Sequence variants of a nanobody against the probable GTP-binding protein EngB

Target, EngB from the Terrabacteria group: MEVHNVELQISAVRPDQYPEQGYPEIALVGRSNVGKSSLTNTLINRKSYARTSSQPGKTQTLNFYRVEDQLFFVDVPGYGYAKVSQKEREKWGKMIEKYITSRKELKGVISLVDARHEPTDDDITMYQYLRYYDIPVLVVATKSDKIARGKWNQHESKIKKALDFDGSSAFQMFSAQTKMGKEEVWKWIEDRMGE

Starting nanobody, numbered sequentially along the chain: QLQLVESGGGLVQAGGSLRLSCTASGFATFMGWFRQGPGKEREFVASIVYSGRTIYYADSVKGRFTISRDNAKNTLYLQMNSLKSEDTAVYYCAATTGYLNLQLYRESEYGYWGKGTRVTVSS

Structure prediction before any mutation:
Amino acid sequence: MEVHNVELQISAVRPDQYPEQGYPEIALVGRSNVGKSSLTNTLINRKSYARTSSQPGKTQTLNFYRVEDQLFFVDVPGYGYAKVSQKEREKWGKMIEKYITSRKELKGVISLVDARHEPTDDDITMYQYLRYYDIPVLVVATKSDKIARGKWNQHESKIKKALDFDGSSAFQMFSAQTKMGKEEVWKWIEDRMGE
Amino acid sequence: QLQLVESGGGLVQAGGSLRLSCTASGFATFMGWFRQGPGKEREFVASIVYSGRTIYYADSVKGRFTISRDNAKNTLYLQMNSLKSEDTAVYYCAATTGYLNLQLYRESEYGYWGKGTRVTVSS
Repeated sequence: MEVHNVELQISAVRPDQYPEQGYPEIALVGRSNVGKSSLTNTLINRKSYARTSSQPGKTQTLNFYRVEDQLFFVDVPGYGYAKVSQKEREKWGKMIEKYITSRKELKGVISLVDARHEPTDDDITMYQYLRYYDIPVLVVATKSDKIARGKWNQHESKIKKALDFDGSSAFQMFSAQTKMGKEEVWKWIEDRMGE
Repeated sequence: QLQLVESGGGLVQAGGSLRLSCTASGFATFMGWFRQGPGKEREFVASIVYSGRTIYYADSVKGRFTISRDNAKNTLYLQMNSLKSEDTAVYYCAATTGYLNLQLYRESEYGYWGKGTRVTVSS
């Protein structure tokens, strides 16, 4: 998709705040600092439009980015940030669980992992949670430019093994720096929009 | 509503072994065991994340108890070895469907509880 128009429409914490246009939604999930904002900005042809949402003391929200009046990117607050209170972590979990299990406009989830490392327990739990609810998942391994090209298959295999990767899910190596994987991610998104 | 059913409790001599099971009616991200001895507050025993790769034990049971889970069967286990009279308690299975990192030793993190299974260790 060529992107010319994008707008942050709403930051929501409850379902009564979700957009009512009925556009398909693609959610982005991942550990804080995995590169979720960089992926989002690469997909929408911007440098810094999407922002990091996981900071201590900030209210954590679902950020609905309206793209070409056809699609929402739903930026889900990053998980695994150690400095948030226990009460805030519970609120995050409930907010995200409610969205994932109740929102019919959700057509798929992009689950970001760092290509350089084995998935964390939080990454594995998120992936298995999404698969338990039969949500279509694209696993995007970020920062692939920091891995020698000849090692990509090895890293992919380790990630898939750790996730207990479901053959119905998709996988893509990605770099925001080089834009490698951008078109493949858009192809997957567009396939989900048609459903 | 997620339902939890414990089994495997009973009477055992000190130094003996017992294996507890807990079957969940559905998906649980994190599961754990708590226990309440006679006249005591309920206390943490062990907990396990969905992947099984991160496990927590109370100091009083480390090296003697082993927690595990079988996600295909939605079943949690507690293998209890070298049992002592102070292990006498009602053992409760607990679970949550939240996905974030929680302080899995705290009972307030768990929204679903079984009715418990009694373990009695005779001296």

All structures and outcomes described here are computed predictions, and none has been tested experimentally.

(1) The first variant combines S51R, L100R and R106H. In the starting binder, Ser51 hydrogen-bonds to target Asp121 and touches Ile124, Leu100 lies against target Tyr79, Arg89 and Trp92, and Arg106 has no consistent partner. Predicted affinity decreases sharply. The binder cannot be placed reliably, possibly because the long, charged arginines fit poorly at the interface.

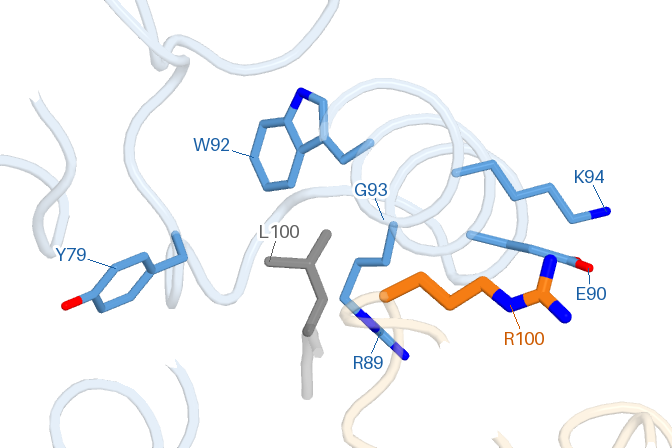
L100R overlaid on the earlier pose, with the old side chain gray, the new one orange and target residues, including Tyr79, Arg89 and Trp92, blue. Dashes in these pictures mark polar contacts in a single prediction; some don't hold up in repeat predictions, and the text doesn't count them.

(2) R53L, L100N and Q103W replace binder Arg53, which forms salt bridges with target Glu118 and Asp121, the same Leu100, and Gln103, which grazes target Arg89. This variant is inferior by the score. Its binding geometry is uncertain, and lost charge pairing cannot be separated from lost nonpolar packing as a possible cause.

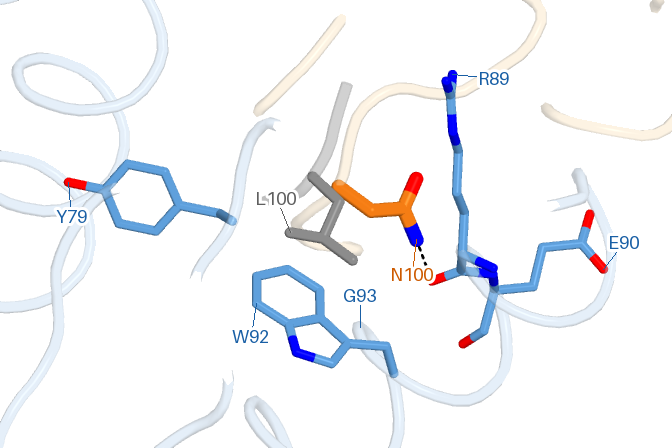
L100N with target Tyr79, Arg89 and Trp92.

(3) Binder Tyr50, which rests against target Gln128, is changed alone in Y50R. The modelled interaction gets weaker. No dependable pose emerges, suggesting that a flexible cation substitutes poorly for the flat ring on this helix.

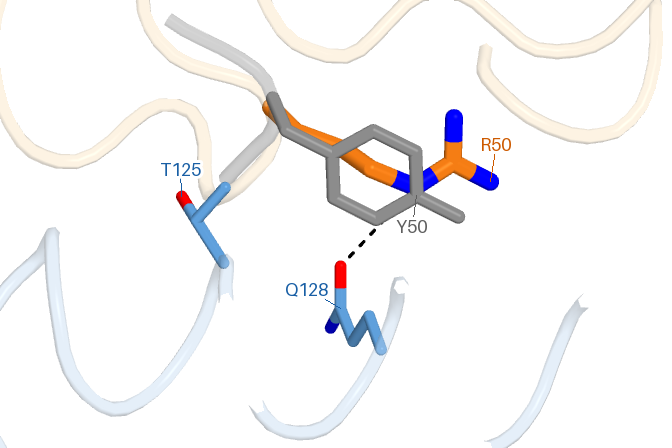
Y50R with target Thr125 and Gln128.

(4) Y50D exchanges the same tyrosine, next to target Gln128, for a short acid. The variant is far inferior by the score. Placement is again unresolved; since both charges fare poorly, loss of the ring is a plausible common cause.

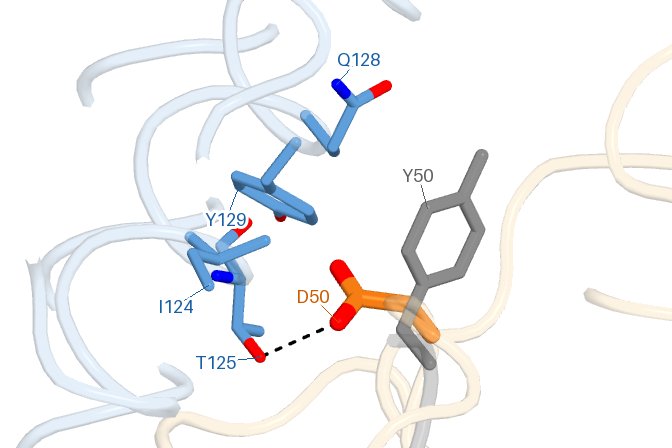
Y50D with target Ile124, Thr125, Gln128 and Tyr129.

(5) Q103H alters binder Gln103, which only brushes target Arg89. Predicted affinity is essentially unchanged. The histidine makes similarly faint contact with target Gln86, as expected of a peripheral position, and the starting design remains the parent sequence.

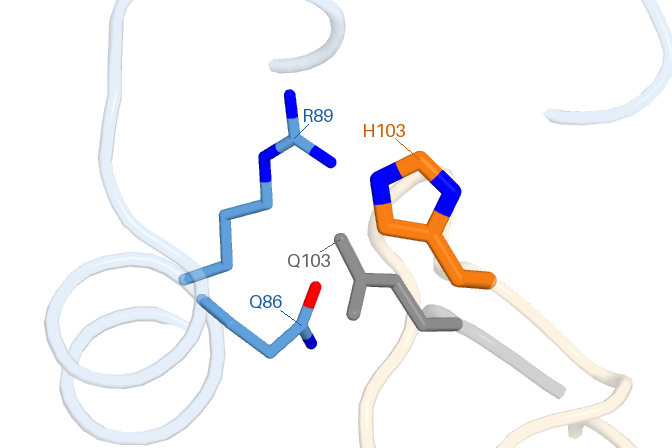
Q103H with target Gln86 and Arg89.

(6) V49T and Y99W change binder Val49, just within reach of target Asp121, and binder Tyr99, which contacts target Tyr79 and Met126. Predicted affinity increases, and this variant becomes the parent sequence. Thr49 sits closer against target Asp121, while Trp99 meets target Trp92, Thr125, Met126 and Tyr129. The larger indole probably fills this mostly nonpolar helical surface better, although either change could supply the gain.

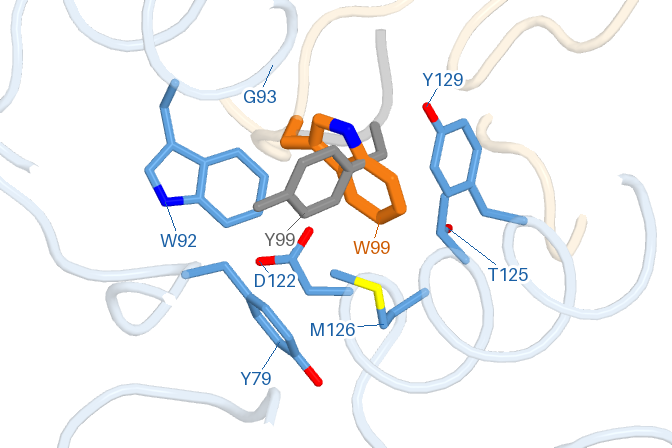
Y99W with target Tyr79, Trp92, Thr125, Met126 and Tyr129.

(7) S51N, R53V and W99I come together. Binder Ser51 hydrogen-bonds to target Asp121, Arg53 pairs with target Glu118, and Trp99 occupies the surface just described. The result is inferior by the score. Both polar links disappear, and Ile99 keeps the other tryptophan contacts but misses target Tyr129. Each loss may contribute.

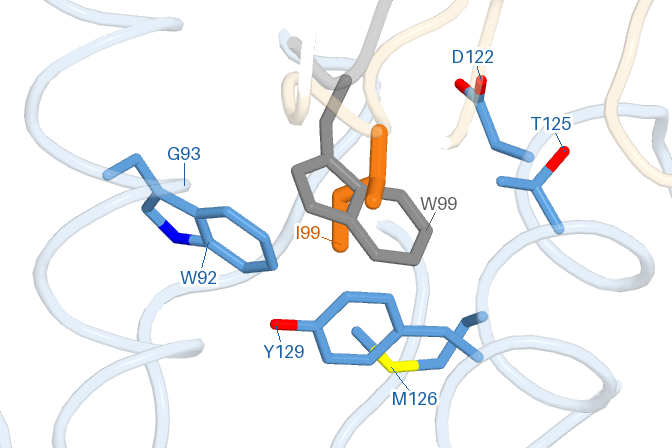
W99I with target Trp92, Thr125, Met126 and Tyr129.

(8) S51Y alone replaces the binder serine that engages target Asp121 and Ile124. The modelled interaction gets much weaker. With no reliable pose, the cause must be inferred: a site suited to a small hydroxyl probably lacks room for a phenol ring.

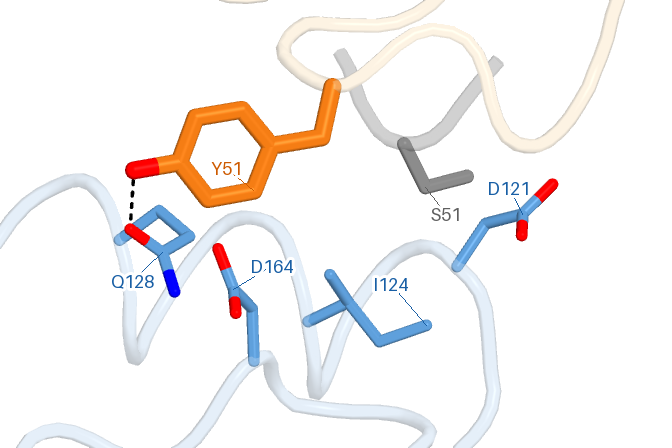
S51Y with target Asp121, Ile124 and Gln128.

(9) R53K and L100Y affect binder Arg53, salt-bridged to target Glu118, and Leu100, now packed against target Arg89. Predicted affinity holds about level, and neither change is kept. Lys53 retains contact with target Ile124 but loses the bridge, while Tyr100 reaches target Tyr79, Gly80 and Trp92. The effects may cancel, or both may be small.

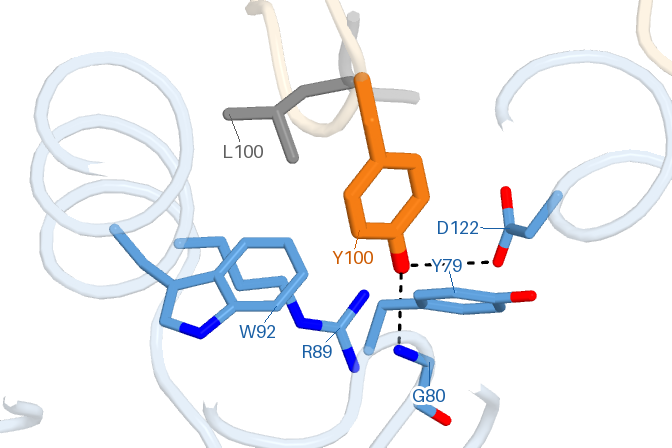
L100Y with target Tyr79, Gly80 and Trp92, the old binder overlaid on the new pose.

(10) F27L and L100F change binder Phe27, which lies against target Gln128, Tyr129 and Tyr132, and the leucine beside target Arg89. The variant is comparable by the score, so the parent sequence stays. Leu27 still touches both tyrosines, and Phe100 adds target Tyr79, Gly80 and Trp92. Extra aromatic contact at position 100 again brings no evident net benefit.

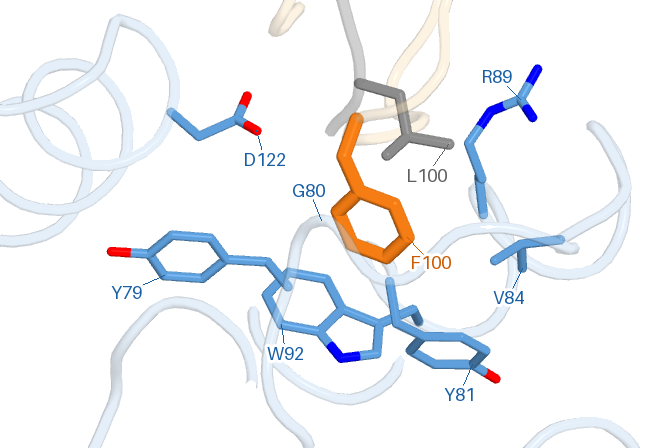
L100F with target Tyr79, Gly80, Arg89 and Trp92.

(11) Y50K, W99L and L100P replace the binder residues facing target Gln128, the Trp92 surface and Arg89, respectively. Predicted affinity decreases. Lys50 remains beside target Gln128, Leu99 extends to target Ile96 and Glu97, and Pro100 meets target Tyr79, Asp122, Thr125 and Met126. The binder loop appears to reseat, with new contacts that may not compensate for the two lost aromatics.

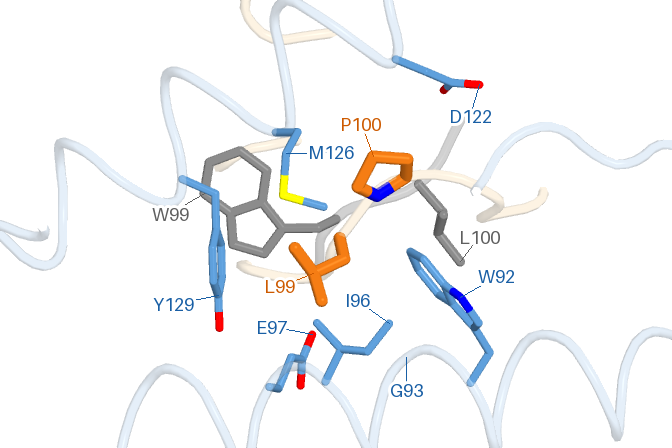
W99L and L100P with target Trp92, Ile96, Asp122 and Met126, the old binder overlaid on the new pose.

(12) F27L and Y50K are combined with E109D. Binder Phe27 and Tyr50 lie along the target helix bearing Gln128, and Glu109 forms a salt bridge with target Arg89. By the score, this variant is markedly inferior. Its position on the target is undetermined. Since F27L was tolerated alongside L100F, the lost tyrosine and shortened acid are likelier causes.

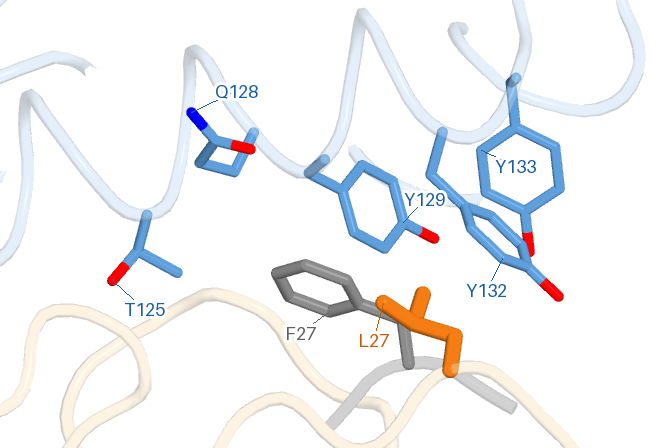
F27L with target Gln128, Tyr129 and Tyr132.

(13) L100G removes the binder side chain that leans on target Arg89. The modelled interaction gets stronger, and the change enters the parent sequence. Gly100 only skims target Gly80 and Asp122, and binder Phe27 loses contact with target Gln128, so contacts do not explain the gain. Glycine may let the backbone beside binder Trp99 settle with less strain.

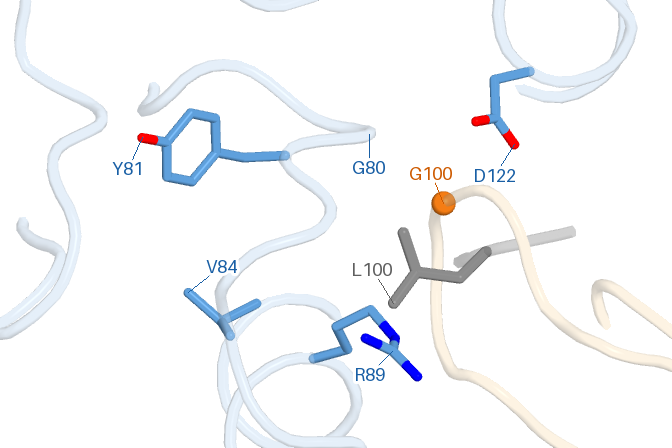
L100G with target Gly80, Arg89 and Asp122.

(14) A28P, Y50S and I55T alter binder Ala28 and Ile55, neither in regular contact, and Tyr50, now touching target Thr125 and Gln128. Predicted affinity decreases. Ser50 keeps only target Thr125, and binder Thr49 loses a hydrogen bond to target Asp121, although binder Asn71 gains one to target Gln128. This fits a preference for tyrosine at position 50 without isolating it.

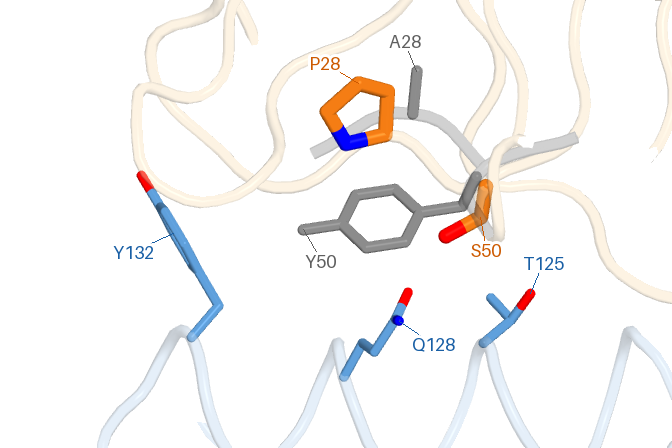
Y50S and A28P with target Thr125, Gln128 and Tyr132.

(15) T29Q lengthens binder Thr29, which contacts target Thr125. The variant is superior by the score and becomes the parent sequence. Gln29 keeps that contact, while binder Phe27 regains target Gln128 and binder Phe30 meets target Asp121 and Thr125. Two contacts with target Arg89 and Glu90 are lost, so the benefit may come indirectly from a shift in seating.

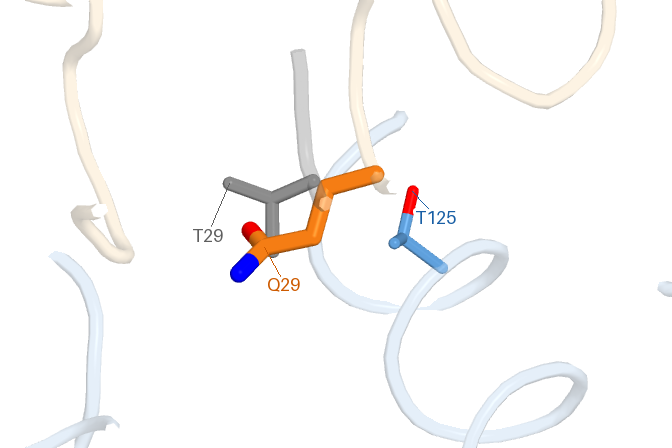
T29Q with target Thr125.

(16) F30G, G98A and G111S are made together. Binder Phe30 rests on target Asp121 and Thr125, Gly98 scarcely reaches target Arg89 and Glu90, and Gly111 has no stable partner. Predicted affinity increases, and all three changes are carried forward. Gly30 leaves the interface, Ala98 fits against target Arg89 and Glu90, and Ser111 hydrogen-bonds to target Gln86 and Glu90. New backbone hydrogen bonds join binder Trp99 and Gly100 to target Arg89, and binder Glu109 to target Gln86. Closer engagement of this helix probably underlies the joint gain.

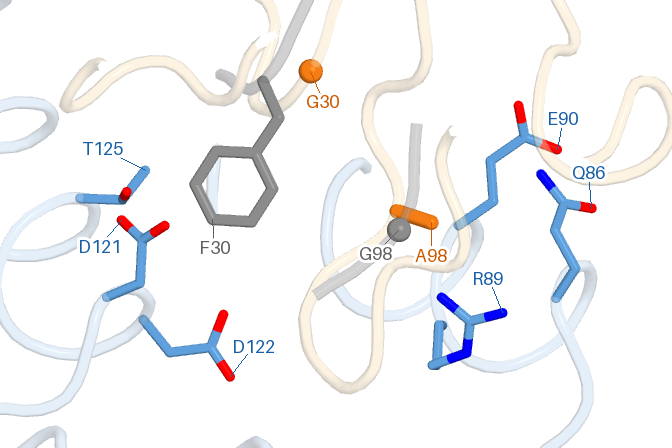
G98A and F30G with target Arg89, Glu90, Asp121 and Thr125.

(17) R53F replaces the binder arginine that pairs with target Glu118 and touches Ile124 and Ala162. The modelled interaction stays about as strong, and the parent sequence is retained. Phe53 lies against target Asp121 instead, suggesting that the salt bridge is replaceable.

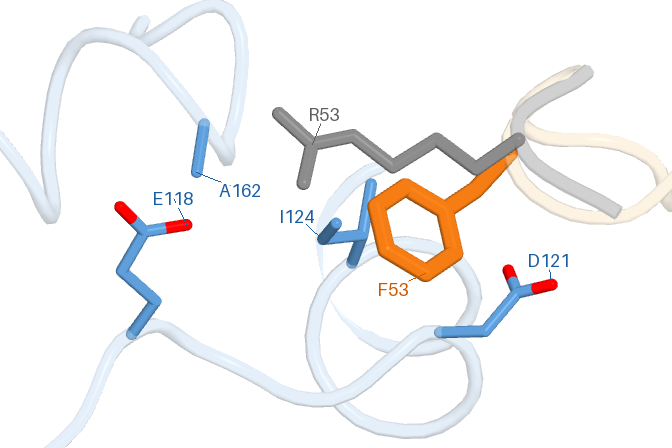
R53F with target Glu118, Asp121, Ile124 and Ala162.

(18) E109T changes binder Glu109, which has a salt bridge to target Arg89 and a backbone hydrogen bond to target Gln86. The modelled interaction gets weaker. Thr109 keeps the backbone bond, but target Arg89 loses both the bridge and its bonds to binder Trp99 and Gly100. Glutamate may therefore help position that arginine, a role that new hydrogen bonds elsewhere apparently cannot replace.

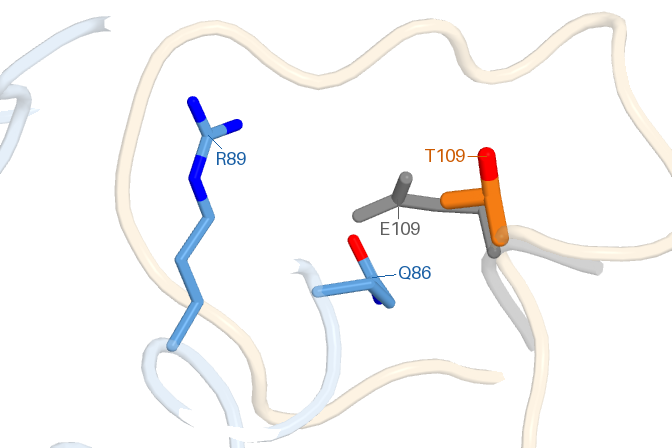
E109T with target Gln86 and Arg89.

Variant 16 is the best overall and is far superior to the starting design by the score, with a confidently predicted interface. It carries T29Q, F30G, V49T, G98A, Y99W, L100G and G111S.

Final sequence: QLQLVESGGGLVQAGGSLRLSCTASGFAQGMGWFRQGPGKEREFVASITYSGRTIYYADSVKGRFTISRDNAKNTLYLQMNSLKSEDTAVYYCAATTAWGNLQLYRESEYSYWGKGTRVTVSS

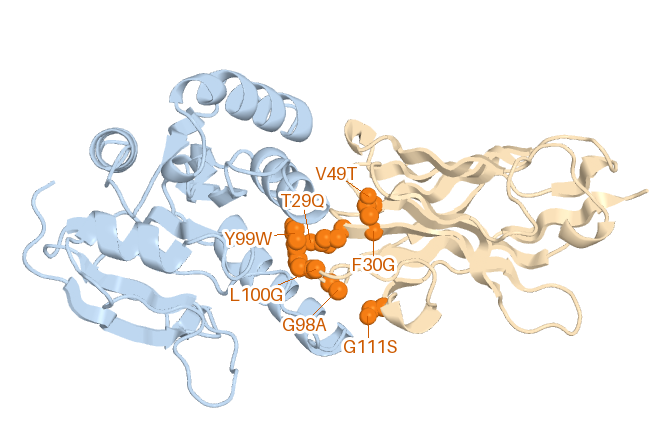
The final complex, with the target pale blue, the binder pale orange and side chains differing from the start as orange spheres.

The predictions favor a binder that presents aromatic rings to the target's helices: Trp99 against target Trp92, Thr125, Met126 and Tyr129, Tyr50 against target Gln128, and Phe27, where leucine may also serve, against target Tyr129 and Tyr132. Two polar regions complete the interface. Small hydroxyl residues at binder positions 49, 51 and 54 hydrogen-bond to target Asp121, while binder Ala98, Gly100, Glu109 and Ser111 engage target Gln86, Arg89 and Glu90 through close packing, hydrogen bonds and a salt bridge.

Binder positions 53 and 103 allow some variation. The predictions disfavor charge at position 50, a bulky ring at 51 and loss of the glutamate at 109. Aliphatic replacements for Trp99 also appear unfavorable, though they were tried only alongside other changes.